Nanobody substitutions against a bacterial DNA base-flipping protein

The target is a bacterial DNA base-flipping protein.

Target sequence: MDNHDSFPQRVYQIVAAIPEGYVTTYGEIAALAGSPRAARQVGGVLKRLPEGSRLPWHRVVNRQGVISLTGPDLQRQRQALLSEGVMVSGDGHIDMLRYRWRY

Starting nanobody, numbered sequentially along its chain: QVQLVETGGGLVQPGGSLRLSCTASGYSSGVLLTNWVRQAPGKGLEWLSGIIVFINKTYYVDSVKGRFTISRDNAKNTLYLQMNSLQPDDTAVYFCARSLTFSPSVESIAYWGQGTQVTVSS

Predicted structure:
């Protein structure tokens, strides 16, 4: 176990492990990173990713199974998920019973 | 770059207990699960137990639940396996192992220790 990983580094490592075709929540990532109340901070970490990042942040949604972005950003995330076989409604809703990451 | 070293193996009578330790030197980026795996004489690798590196969530194969306990000490960078109620069919080489995924399986393991022998015999 390596205590040197910062919270953002832990978030990156967990997000990188989400398989194609599945989603998880900001809250679950926060819990796996050891800070179960830090869901908002997970969102902040992912928002600050550099342009062109290959990290699959598009696989992360809110507790209700909804894309938390709006407008064109919502549609970009939705299209990424659709291309991976995850059904997403026009307003960003996902059937978490079907698509939630189980590990 | 990372080296995993198991200690604490040996000969024990049926019903006895042993505590295995695994120390790591070096850094391995992306490790999410640390595991114990064993290989009995003439048999394949069997995943036994794992613990998530960032939180205290543990997993066990059914055959060892209640008898074996995985734990860790992050300050010492040490993984433990407490083995109680040992029986002859627990005789095996035991490996400390690290995974880059959360999958509790032999196939997910990226880094292996050298192993320590456990022999359960009267």
């Amino acid at each position: 176990m390596d205590n040197h990983d910062s919270f953002p580094q832990r978030v990156y490592q967990i997000v990188a492990a989400i398989p194609e075709g599945y989603v998880t929540t900001y809250g679950e990532i926060a819990a796996l990173a050891g800070s179960p109340r830090a869901a908002r901070q997970v969102g902040g970490v992912l928002k600050r990713l550099p342009e062109g990042s290959r990290l699959p942040w598009h696989r992360v949604v809110n507790r209700q199974g909804v894309i938390s972005l709006t407008g064109p950003d919502l549609q970009r995330q939705r299209q990424a998920l659709l291309s991976e076989g995850v059904m997403v409604s026009g307003d960003g809703h996902i059937d978490m019973l079907r698509y939630r990451w189980r590990y | 770059q990372v080296q995993l070293v198991e200690t604490g193996g040996g000969l024990v009578q049926p019903g006895g207990s042993l505590r295995l330790s695994c120390t790591a030197s070096g850094y391995s980026s992306g490790v999410l699960l640390t595991n114990w795996v064993r290989q009995a004489p003439g048999k394949g690798l069997e995943w036994l137990s794992g613990i998530i590196v960032f939180i205290n969530k543990t997993y066990y194969v059914d055959s060892v639940k209640g008898r074996f306990t995985i734990s860790r000490d992050n300050a010492k960078n040490t993984l433990y396996l407490q083995m109680n109620s040992l029986q002859p069919d627990d005789t095996a080489v035991y490996f400390c192992a690290r995974s880059l995924t959360f999958s509790p399986s032999v196939e997910s393991i990226a880094y292996w220790g050298q192993g320590t022998q456990v022999t359960v015999s009267s």

All structures and binding effects described here are predicted by computation, and none is measured.

1. Binder I55, in CDR2, rests against target L32. Does I55Y reduce the predicted affinity? Yes, it does, so the starting design remains the reference. The variant cannot be placed reliably, though tyrosine may be too bulky for this spot.

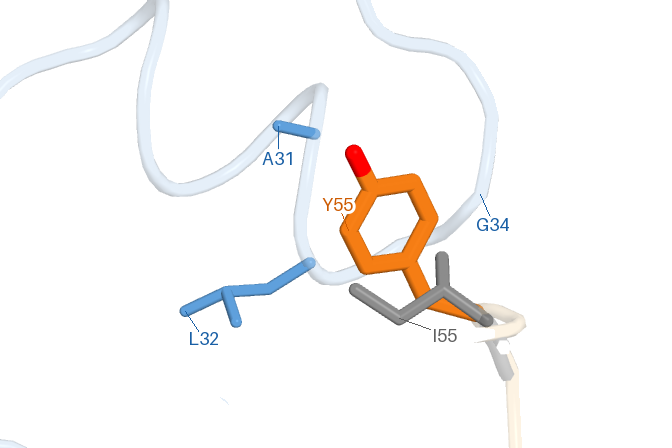
I55Y is shown with target A31, L32 and G34, with the old side chain gray, the new one orange and target residues blue. Only one of the repeated predictions is pictured each time, with dashes for its possible hydrogen bonds; some don't hold up in repeat predictions, and the text doesn't count them.

2. Binder T34, in CDR1, touches target M1. Following T34R, how does the design compare with the reference? It is predicted to bind worse. No dependable pose emerges, but a long, charged arginine plausibly fits poorly where a small threonine meets methionine.

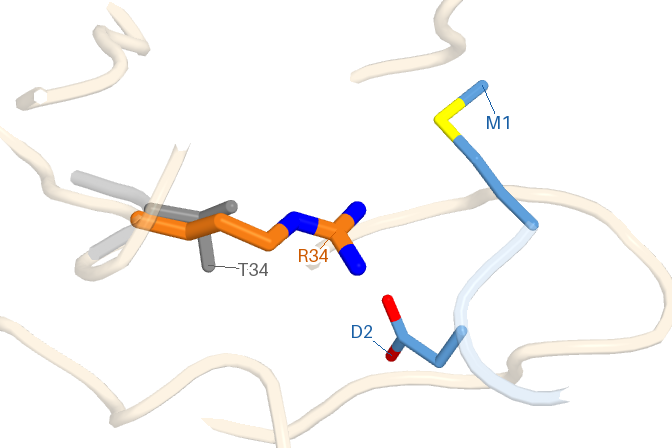
T34R is shown with target M1 and D2.

3. Binder F54, in CDR2, nestles among target R10, I14, L32 and A33, all in helices. With F54S, would the binder hold on more firmly? No, far less firmly in the prediction, and its placement becomes uncertain. Serine is probably too small and polar to cover this largely nonpolar patch.

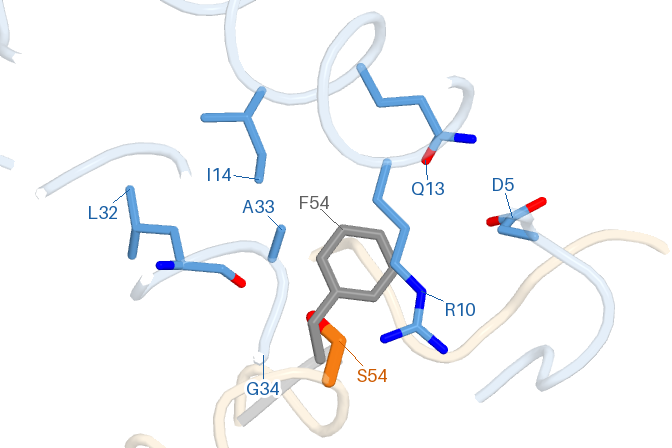
F54S is laid onto the reference pose, with target D5, R10, Q13, I14, L32, A33 and G34.

4. Binder Y27, in CDR1, lies against target D2 and hydrogen-bonds to target D5. Does Y27H lower the computed affinity? No, it leaves it about as is, and Y27 stays. The histidine touches target M1 instead, while binder T34 and R72 lose their contact with that residue. These shifts do not explain the even result.

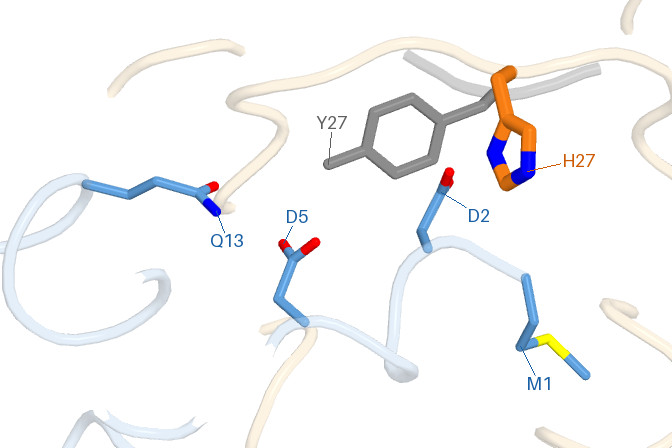
Y27H is shown with target M1, D2, D5 and Q13.

5. Binder F102, in CDR3, contacts target I14, L32, W101 and Y103. How does binding compare after F102L? It is predicted to be better, and this design becomes the reference. Leucine keeps those partners except target I14, which binder L32 now reaches. The smaller side chain may preserve hydrophobic contact while letting CDR1 settle closer.

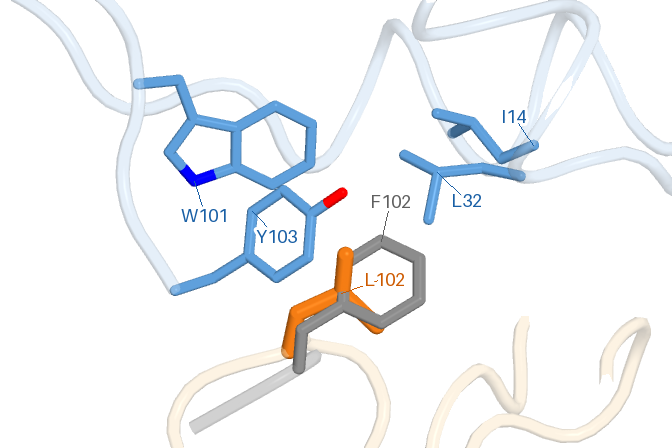
F102L is shown with target I14, L32, W101 and Y103.

6. Binder T101, in CDR3, has no lasting contact with the target. Would T101W give a firmer hold? No, the expected hold is far weaker. There is no trustworthy pose to inspect, but a large tryptophan could crowd or reshape the loop carrying binder L102.

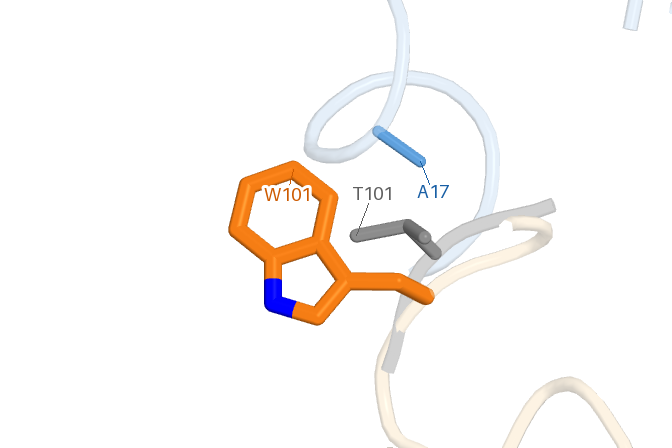
T101W is shown with target A17.

7. Binder L32, in CDR1, sits against target Q13 and I14. Does L32H reduce the modelled affinity? Yes, sharply, and the binding position is left unresolved. A polar ring is probably a poor replacement for leucine's hydrocarbon surface against this helix.

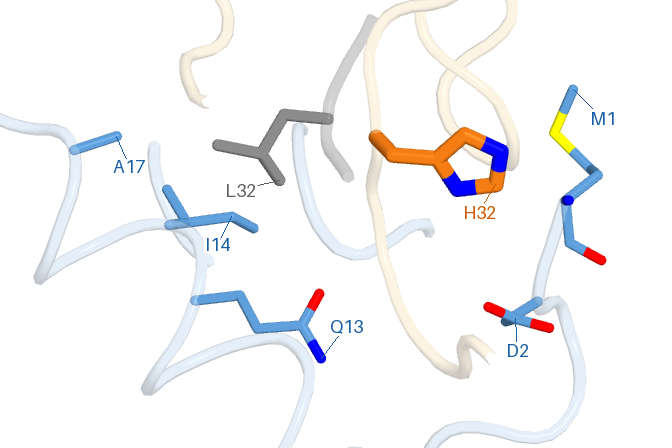
L32H is laid onto the reference pose, with target M1, D2, Q13, I14 and A17.

8. Binder I55 still meets target L32. Following I55K, how does the design compare? It is predicted to bind worse than the reference. The binder adopts a different pose, in which lysine only grazes target D5 and Q13. Losing the hydrophobic pairing of isoleucine with leucine is a likely cause.

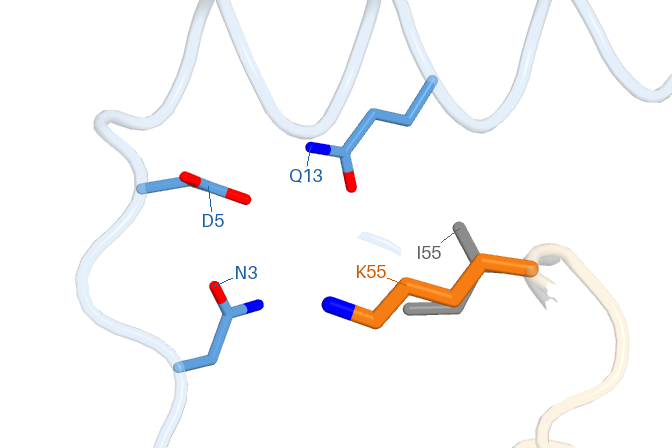
I55K is shown with the reference binder laid onto the new pose, beside target N3, D5 and Q13.

9. In the binder's CDR2, V53 touches target M1, and F54 covers target R10, I14, L32 and A33. Would V53F+F54Q tighten the hold? No, the predicted hold is far looser, with no reliable pose. Removing the ring at position 54 may contribute, but the effects of the two substitutions cannot be separated.

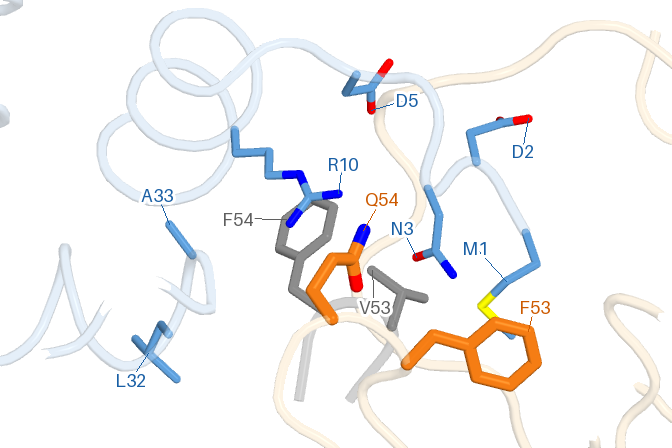
V53F+F54Q is laid onto the reference pose, with target M1, D2, N3, D5, R10, L32 and A33.

10. Binder L32 contacts target Q13 and I14. Does L32T reduce the predicted affinity? Yes, by a wide margin, and the complex is too uncertain to read. Threonine and histidine differ in shape but are both more polar than leucine, which suggests that nonpolar packing matters here.

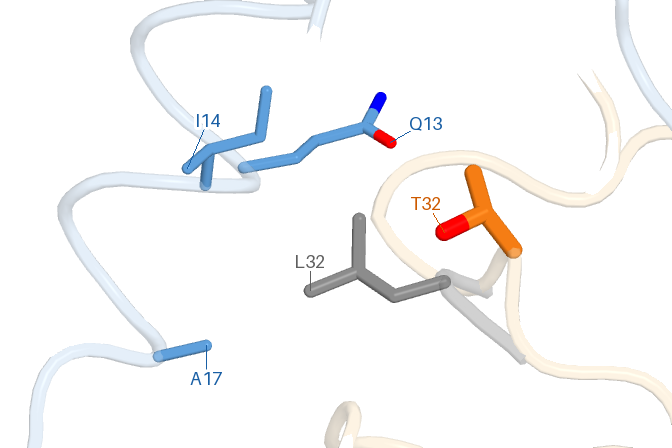
L32T is laid onto the reference pose, with target Q13, I14 and A17.

11. Binder G30, in CDR1, just brushes target Q13. How does G30A compare with the reference? Its computed binding is worse. Alanine makes the same faint contact, but binder L32 loses its packing against target I14. Glycine may allow a loop shape that holds this leucine in place.

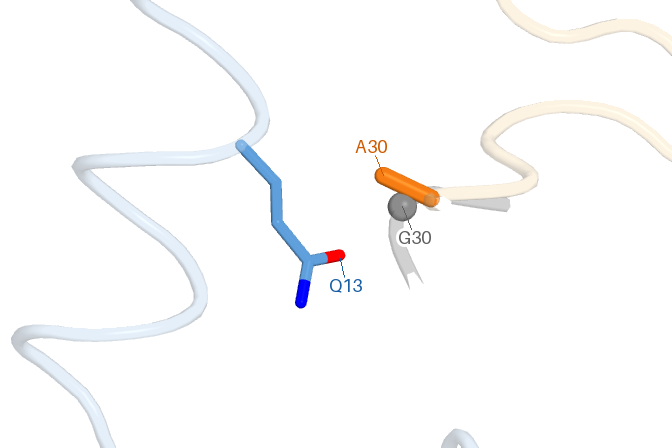
G30A is shown with target Q13.

12. Binder R98, in CDR3, leans on target M1. With R98Y, would the binder hold on more firmly? No, about as firmly as before in the prediction, so R98 stays. Tyrosine finds no steady partner on the target, suggesting that the arginine's contact contributes little.

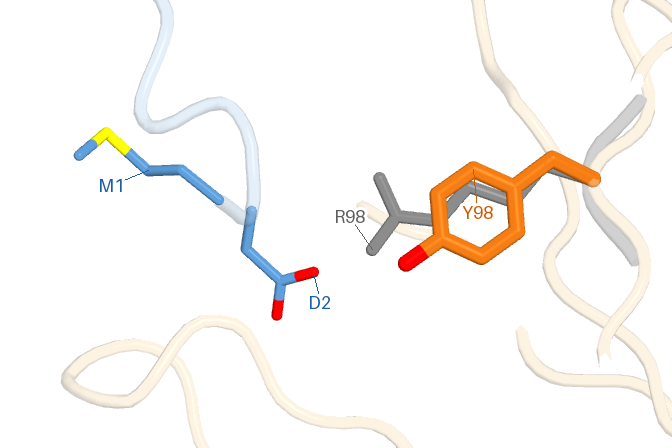
R98Y is shown with target M1 and D2.

13. Binder F54 covers target R10, I14, L32 and A33, while binder L102 meets target L32, W101 and Y103. Does F54L+L102D lower the expected affinity? Yes, greatly, and no convincing pose remains. Losing an aromatic ring and putting a charge against a hydrophobic surface could both be costly, so neither substitution alone takes the blame.

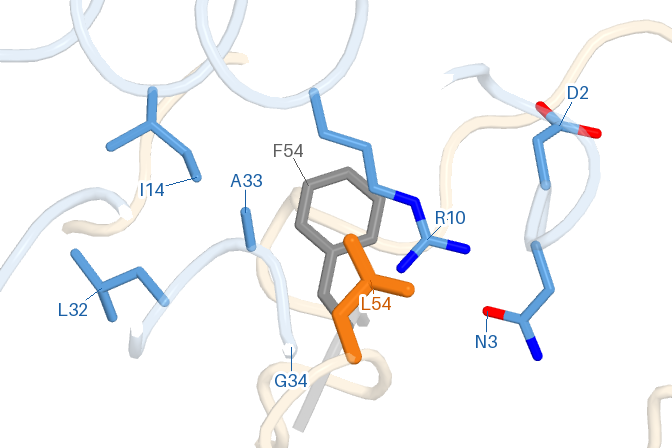
F54L is laid onto the reference pose, with target D2, N3, R10, I14, L32, A33 and G34.

14. Binder F54 again starts against target R10, I14, L32 and A33. Following F54Y, how does the design compare? It is predicted to bind better and becomes the reference. Tyrosine packs against target D5, R10, I14 and A33 and hydrogen-bonds to D5 and Q13. In the binder's framework, N74 gains a backbone hydrogen bond to target N3, and N77 gains contact with target M1. The likely advantage is that the ring stays while its new hydroxyl reaches polar partners.

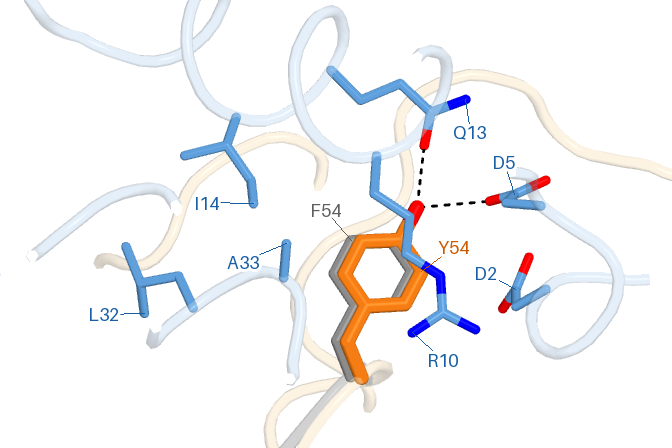
F54Y is shown with target D2, D5, R10, Q13, I14, L32 and A33.

15. Binder S28, in CDR1, only skims target D2. Would S28R give a firmer hold? Yes, the modelled hold is firmer, and the substitution joins the reference. Arginine makes no persistent target contact, although binder Y54 now reaches target L32. Longer-range attraction to the acidic target residues D2 and D5 is possible, but the contacts offer no clear explanation.

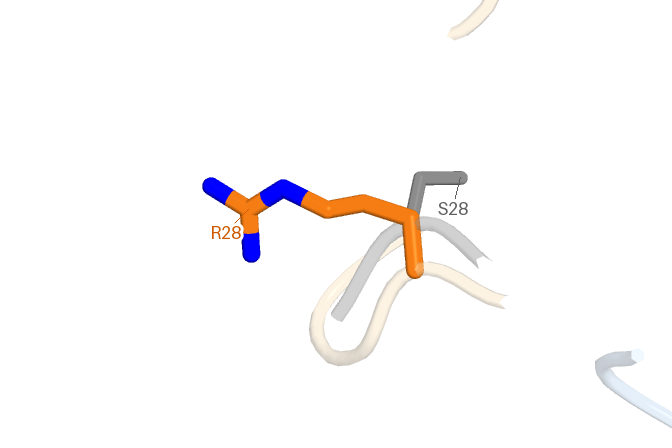
S28R is shown with no target residue close enough to be drawn.

16. Binder I55 rests on target L32 in this reference too. Does I55Y reduce the predicted affinity in its new surroundings? Yes, and by a large amount. The tyrosine touches target A31 and L32, but neighboring binder Y54 loses target I14 and L32. The added bulk seems to gain its own contact at the expense of more valuable packing.

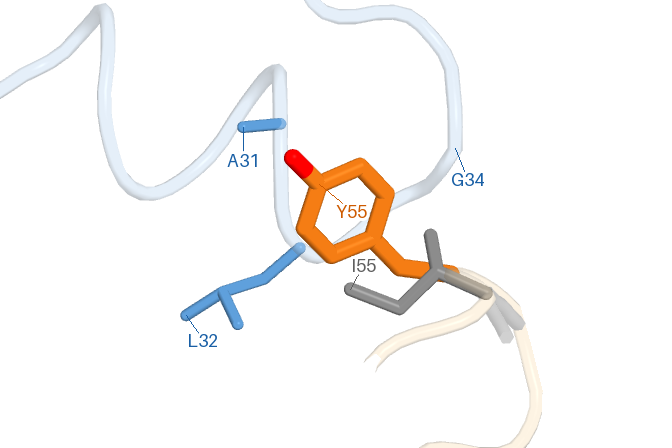
I55Y is shown with target A31, L32 and G34.

17. Binder Y59, in CDR2, lightly touches target Y103, and binder L100, in CDR3, grazes target A17. How does Y59F+L100K compare? It is predicted to bind better, and both substitutions enter the reference. F59 now packs against Y103, while K100 still only grazes A17. Binder N77 gains a hydrogen bond to the backbone of target M1, and binder Y27 loses one to target Q13. Closer aromatic packing may help, but neither substitution is tested alone.

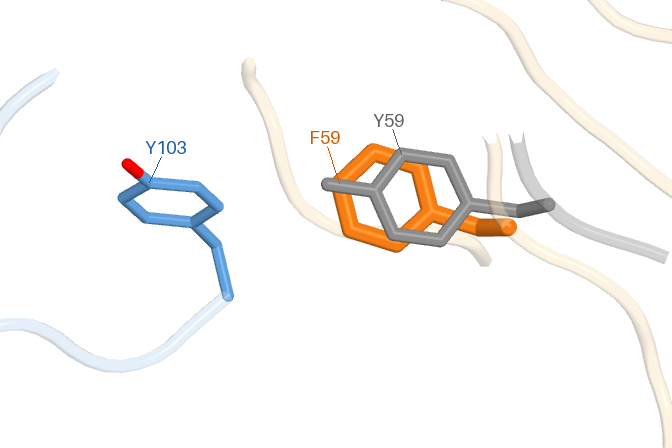
Y59F is shown with target Y103.

18. Binder Y54 hydrogen-bonds to target D5 and Q13 and lies against D5, R10, I14 and A33. With Y54V, would the binder hold on more firmly? No, far less firmly in the prediction, so Y54 stays. The pose is uncertain, but valine has no hydroxyl and is probably too short to span this patch.

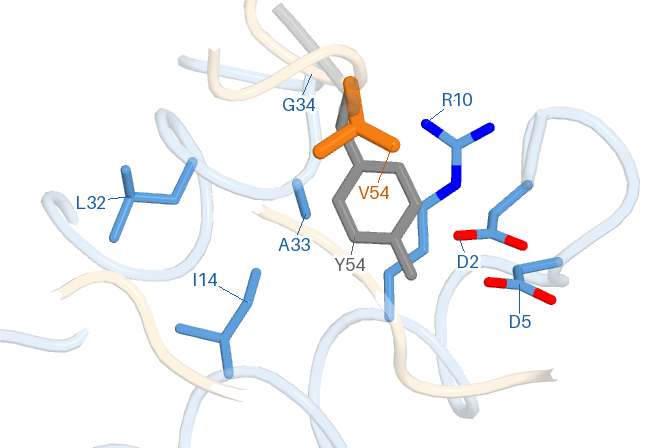
Y54V is laid onto the reference pose, with target D2, D5, R10, I14, L32, A33 and G34.

The best overall is design 17, which carries S28R+F54Y+Y59F+L100K+F102L. It is predicted to bind far better than the start, and its interface is modelled with confidence.

Final sequence: QVQLVETGGGLVQPGGSLRLSCTASGYRSGVLLTNWVRQAPGKGLEWLSGIIVYINKTFYVDSVKGRFTISRDNAKNTLYLQMNSLQPDDTAVYFCARSKTLSPSVESIAYWGQGTQVTVSS

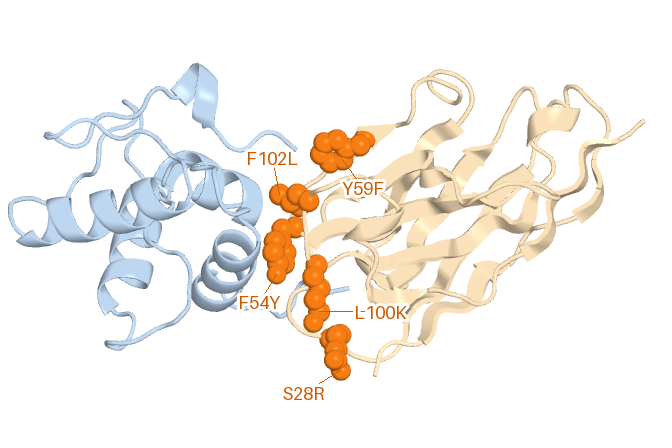
The whole final complex is shown with the target pale blue, the binder pale orange and the side chains that differ from the start as orange spheres.

For this target, the predictions favor hydrophobic packing bordered by hydrogen bonds. Binder position 54 does best with tyrosine, whose ring covers target R10, I14 and A33 and which hydrogen-bonds to D5 and Q13. Around it, aliphatic side chains are preferred: leucine at binder position 32 against target Q13 and I14, isoleucine at 55 against target L32, and leucine at 102 against target L32, W101 and Y103.

Binder Y27 and N77 hold the target's N-terminal loop, though histidine does about as well at 27. The predictions also favor arginine at binder position 28, glycine at 30, and the pair F59 and K100, with F59 against target Y103.

On the binder, they argue against small side chains at 54, polar ones at 32, tyrosine or lysine at 55, arginine at 34 and tryptophan at 101. Aspartate at 102 is also suspect, although it appears only alongside another substitution.